A surface that combines a β-strand with helices bearing both charged and aliphatic side chains poses a mixed problem: its partner must satisfy backbone, charges and nonpolar patches at once. Here that surface belonged to a GNAT-family acetyltransferase from Candidatus Methanoplasma termitum, and the binder was a nanobody. All structures and binding effects were computed, and none was measured.

Target sequence: MRFRSMETSVKHDEGRGRFDLYADGKKGGYLTYEIYGGSLDIQHTVVEPEFRGKGLGEILLDAAVKYANKKGLKIVPSCSFAAKKLS

Starting nanobody: EVQLVESGGGLVQPGGSLRLSCTASGMTFSDYIMGWYRQAPGNQRELAATIRSTGLINYADSVKGRFTISRDKNTVYLQMNSLKPEDTAVYYCHLAVPRDGFSYKTYWGQGTQVTVSS

Computed backbone of the complex, before any changes:
Amino acid sequence: MRFRSMETSVKHDEGRGRFDLYADGKKGGYLTYEIYGGSLDIQHTVVEPEFRGKGLGEILLDAAVKYANKKGLKIVPSCSFAAKKLS
Amino acid sequence: EVQLVESGGGLVQPGGSLRLSCTASGMTFSDYIMGWYRQAPGNQRELAATIRSTGLINYADSVKGRFTISRDKNTVYLQMNSLKPEDTAVYYCHLAVPRDGFSYKTYWGQGTQVTVSS
């Protein structure tokens, strides 16, 4: 027996400092950040209740970490979710 | 086609130990998130432990210090020590693979039951 594979997409609004995650076309969550002092500071990470437990929070964090690395920024996980997941 | 095969579940007394294994077959990946989620009856599935291809590890607070995730080739292990009744759940192996910088594909195993009961 096999669980159905899920397609996700992460859309990045650089101007607002925000990643939006869509799972099978539905908005599943988001991550917000601010940039200052050479750091990317993760402010909020939210996964909609119906999408929890499906790995989407890990995907949002992965996208933010990859963006910070591409820009040469240090990650600062100010929100408790990000601090816990990145420590 | 990727397949995840879990093993190692069972019945154990409180304070006991179990070791779960998950083997990913059918592909090669250089970039991934792999690990374990668990679901107790009547609850949402929750993260237990994940490991990234970079070696970065993440644990749920409820298992930190008791569970250890590790990796050897295409197999991920979860060593579960000091087991408690609240650890009773079906444990699912999970794999997330970034495809392009905007897409991820996810895979799940069939699950292995862990029961902690005296």

Residues are numbered sequentially along each chain, without an antibody numbering scheme. Each variant was compared with the working design, the best obtained up to that point.

## Variant 1: T106S

T106S, in CDR3, was computed to be neutral, and the starting sequence remained the working design. Serine kept the backbone pairing with target M6 but lost threonine's side-chain hydrogen bond to that residue's backbone. Framework contacts with target F3 also lapsed, at no apparent cost.

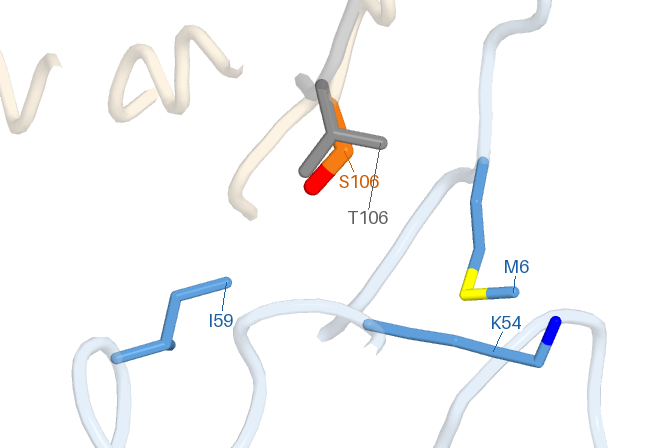
T106S near target M6, K54 and I59, with the old side chain gray, the new one orange and target residues blue. In every panel, a dashed line is a polar contact in that particular model; the text goes by what most predictions agree on, which may be fewer bonds.

## Variant 2: R52F

The CDR2 substitution R52F came out ahead in the prediction and entered the working design. Arginine had formed salt bridges with target E58 and D62; phenylalanine lay against both and reached target L86. Meanwhile, binder Y37 gained a hydrogen bond to E58, and binder S53 one to D62. The ring probably added nonpolar burial while its neighbors satisfied the carboxylates.

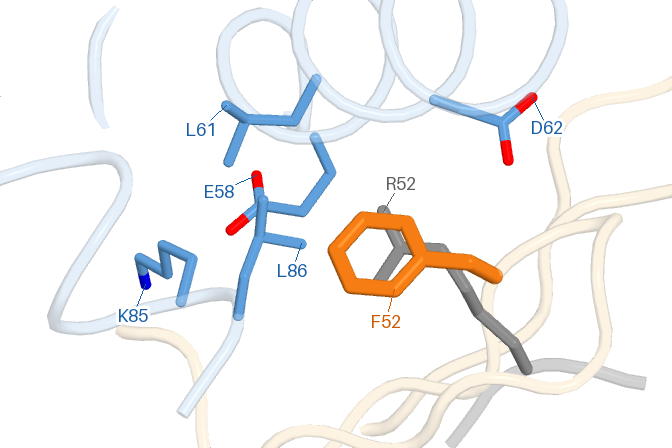
R52F among target E58, L61, D62, K85 and L86.

## Variant 3: F102S

F102S, in CDR3, was computed to be unfavorable and was discarded. The phenylalanine had rested among target V10, H12, F19, A63 and Y67. Serine offered hydrogen bonds to the V10 backbone instead, apparently too little to compensate for uncovering a largely hydrophobic patch.

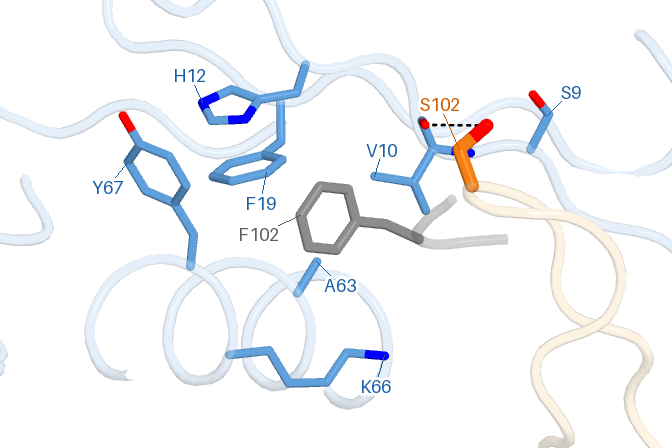
F102S with target V10, H12, F19, A63 and Y67.

## Variant 4: T106S

Made on the R52F background, T106S came out far behind in the prediction and was dropped. The side-chain hydrogen bond to target M6 disappeared again, now along with bonds from binder S103 to target V10 and binder Y104 to target K66. The local loss was the same as in the neutral case, so it cannot alone explain the penalty; the background may have mattered.

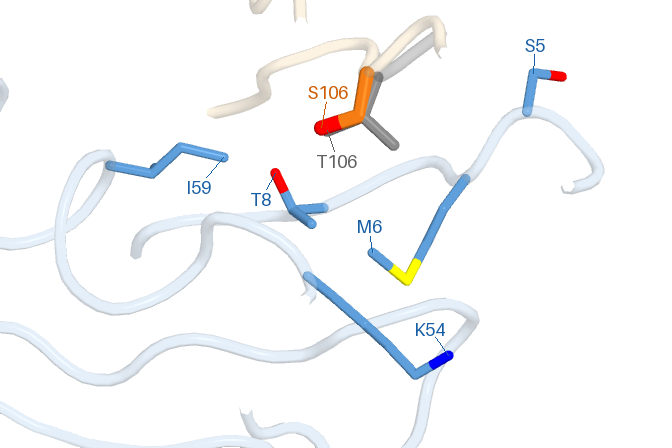
T106S beside target S5, M6 and T8.

## Variant 5: K105V

K105V, also in CDR3, was computed to be strongly unfavorable, and lysine stayed. Its long side chain had lain against target E7, whereas valine only grazed target residues S5 to E7. Reach, and perhaps positive charge near a glutamate, seemed to count, although no salt bridge had been evident.

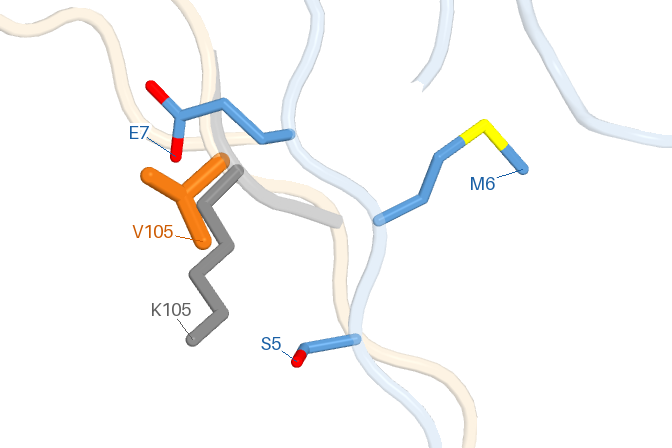
K105V opposite target S5, M6 and E7.

## Variant 6: Y104S

Y104S came out behind in the prediction and was not kept. Serine preserved this CDR3 position's backbone bonds to target T8, but lacked tyrosine's contact with target I59 and its hydrogen bonds to target D62 and K66. Tyrosine presumably suited this mixed surface because it offers both a nonpolar ring and a polar tip.

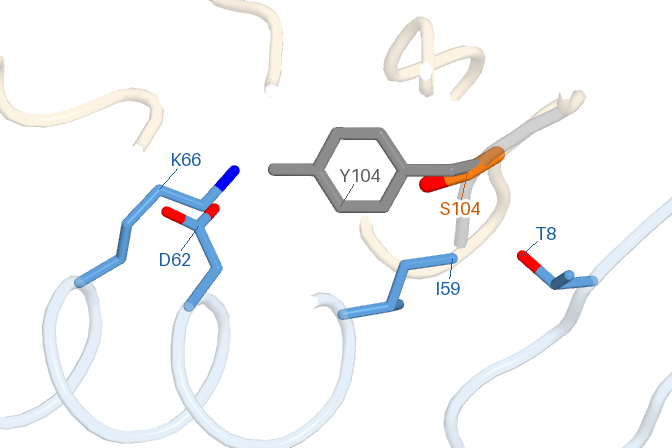
Y104S with target T8, I59, D62 and K66.

## Variant 7: R99V

A large computed penalty followed R99V, which was rejected. This CDR3 arginine had formed a salt bridge with target E7, while valine made no lasting contact with the target. Losing the ion pair was the likeliest cause.

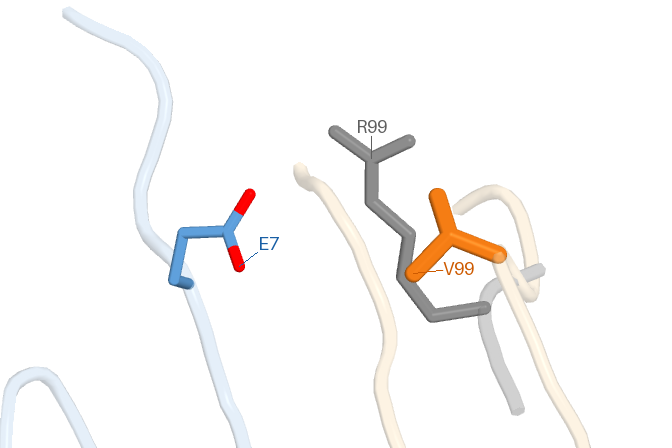
R99V near target E7.

## Variant 8: S103A

S103A, in CDR3, came out far behind in the prediction, so serine was retained. It had touched target S9 and hydrogen-bonded to the backbone of target V10. Alanine, which lacks the hydroxyl, merely brushed T8 and S9, suggesting that this small polar group helped secure the loop.

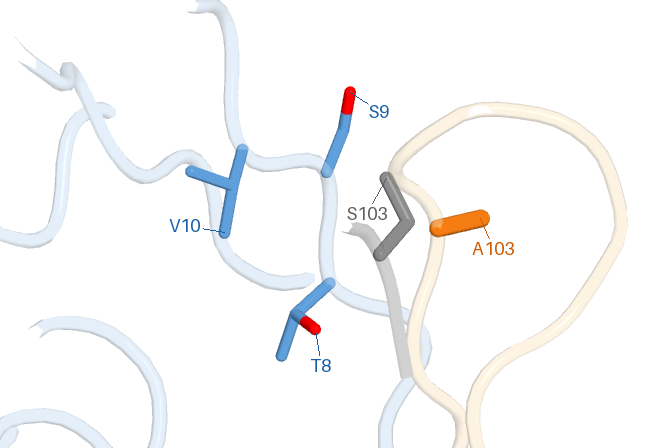
S103A alongside target T8, S9 and V10.

## Variant 9: N58E

In CDR2, N58E was computed to be unfavorable and was set aside. Asparagine had rested against target K85, and glutamate added a salt bridge to that lysine. However, the new carboxylate also lay close to the target's own E58, and repulsion may have outweighed the attraction.

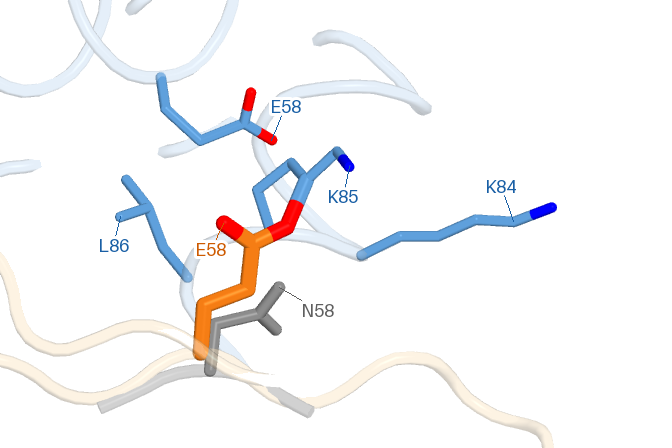
N58E with target E58, K84, K85 and L86.

## Variant 10: T106N

T106N came out behind in the prediction and was not adopted. Asparagine reproduced threonine's hydrogen bonds to target M6 and added one to target T8, so local contacts did not explain the result. Elsewhere, binder R45 lost its bond to target G53, and binder F102 left target H12.

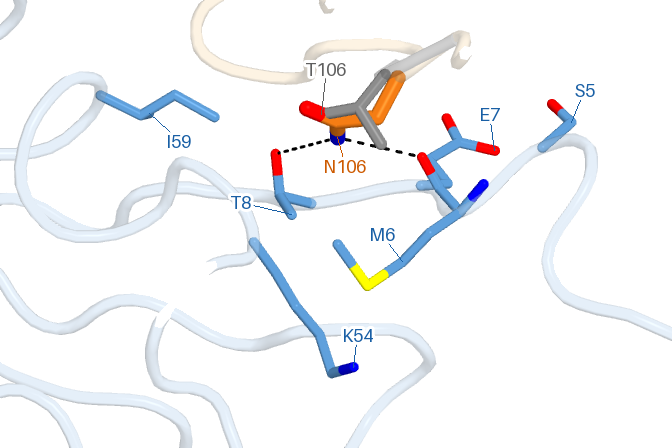
T106N beside target M6, E7 and T8.

## Variant 11: S103F

S103F was computed to be strongly unfavorable and went no further. Phenylalanine still touched target S9 but, like alanine, could not supply the side-chain hydrogen bond to target V10. The neighboring binder F102 also lost contact with target V10, H12 and F19, possibly displaced by the added bulk.

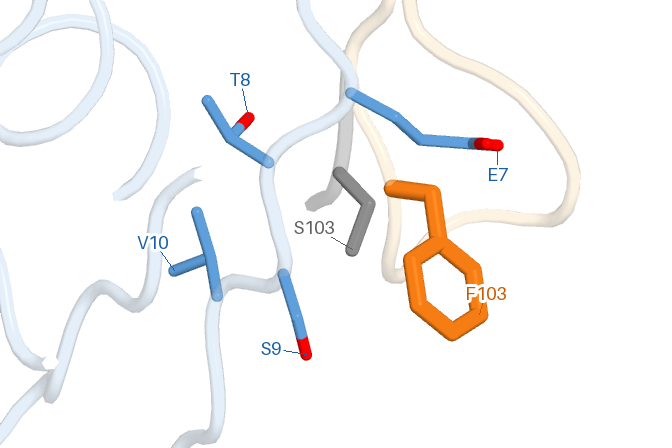
S103F against target T8, S9 and V10.

## Variant 12: S103N

S103N came out about level in the prediction, leaving the working design unchanged. Asparagine preserved both the contact with target S9 and the hydrogen bond to the V10 backbone. Taken with alanine and phenylalanine, this implied that hydrogen bonding mattered more here than exact size.

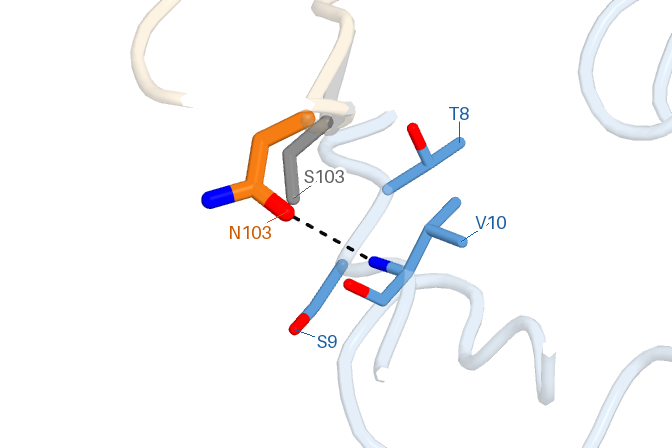
S103N with target T8, S9 and V10.

## Variant 13: R99L

R99L fell far behind in the prediction, and arginine again stayed. Leucine just reached target E7 but could not replace the salt bridge. Both aliphatic replacements thus pointed to a need for positive charge opposite this glutamate.

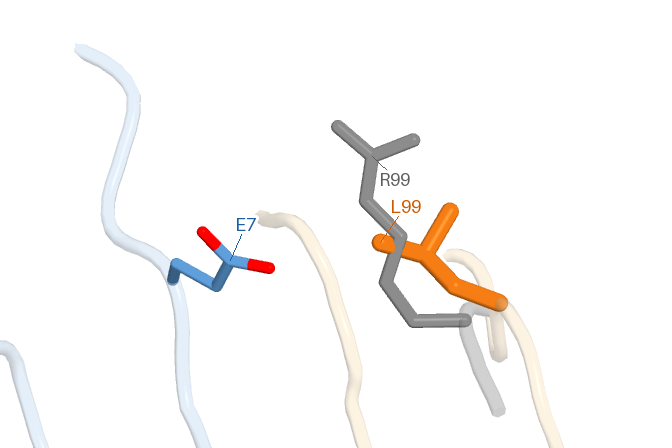
R99L near target E7.

## Variant 14: Y104P

Y104P was computed to be strongly unfavorable and was discarded. The variant could not be placed reliably on the target, so its contacts were unknown. Proline lacks a backbone NH and restricts the chain, so it probably disrupted the pairing with target T8 that serine had preserved, besides removing the tyrosine side chain.

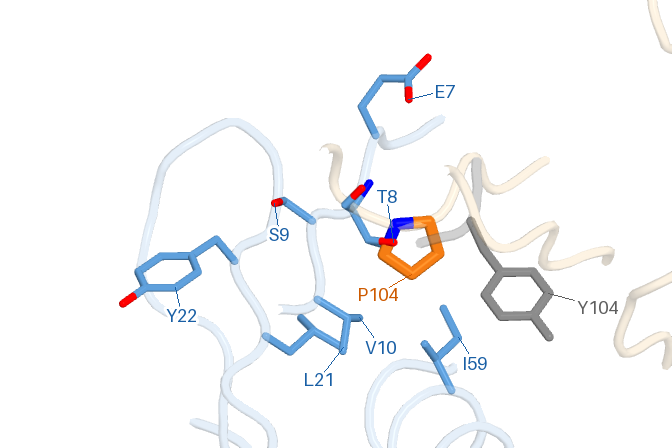
Y104P laid onto the earlier design's pose, near target T8, S9, V10 and I59.

## Variant 15: T54R

The CDR2 substitution T54R came out behind in the prediction and was not carried forward. Threonine had sat against target V65, whereas arginine made only glancing contact with target N69. Binder S53 also lost its hydrogen bonds to target D62, suggesting that the long side chain unsettled the loop's fit on the helix.

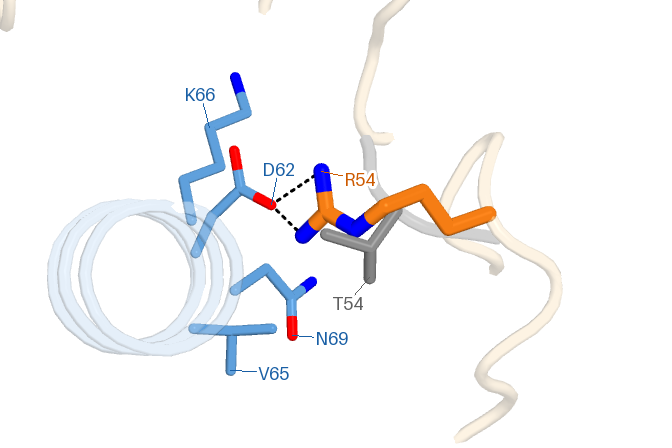
T54R with target D62, V65, K66 and N69.

## Variant 16: N58S

N58S was computed to be favorable and joined the working design. Serine kept asparagine's contact with target K85 and added a hydrogen bond to its backbone, while binder L47 gained contact with target E58. A small, neutral side chain apparently fitted here without the repulsion that glutamate had introduced.

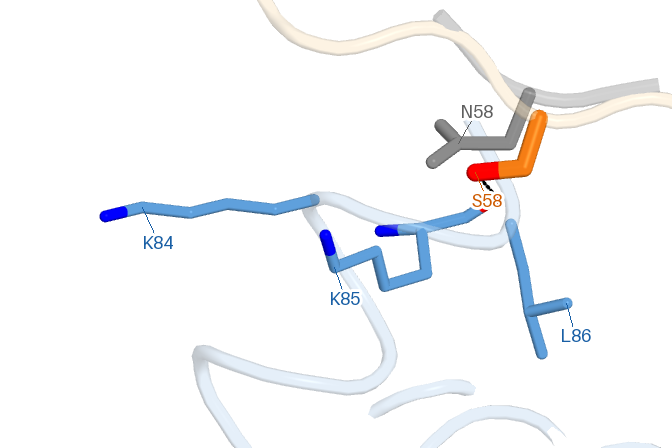
N58S beside target K84, K85 and L86.

## The resulting design

The best design was R52F+N58S. It came out far ahead of the starting nanobody in the prediction, and its interface was modelled with moderate confidence.

Final nanobody: EVQLVESGGGLVQPGGSLRLSCTASGMTFSDYIMGWYRQAPGNQRELAATIFSTGLISYADSVKGRFTISRDKNTVYLQMNSLKPEDTAVYYCHLAVPRDGFSYKTYWGQGTQVTVSS

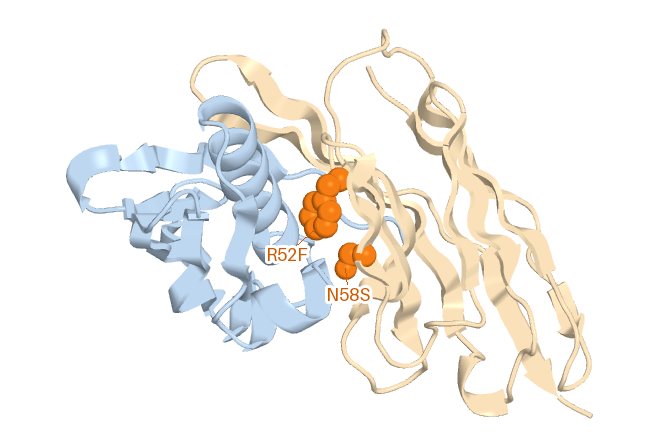
The final complex, with the target pale blue, the binder pale orange and the substituted side chains as orange spheres.

## What the target asked of a binder

Along the target's strand, the predictions favored CDR3 backbone pairing with M6, T8 and V10, through binder T106, Y104 and F102. They also favored an aromatic ring at binder position 102, serine or asparagine at 103, tyrosine at 104, threonine at 106, and arginine at 99 and lysine at 105 facing target E7. The side-chain contacts of R99, F102, S103 and K105 were not evident in the final model, so those preferences rest on the substitutions more than on a fixed geometry.

On the target's helices, the predictions favored phenylalanine at binder position 52 against E58, L61, D62 and L86, with binder Y37 and S53 hydrogen-bonding to the carboxylates. Compact threonine was preferred at 54, against target V65, and serine at 58, beside target K85.

They disfavored proline in the paired strand, stripping the CDR3 aromatics, aliphatic residues at 99 or 105, nonpolar residues at 103, arginine at 54, and an acid near target E58. A salt bridge was no guarantee of predicted gain: its value appeared to depend on what surrounded it.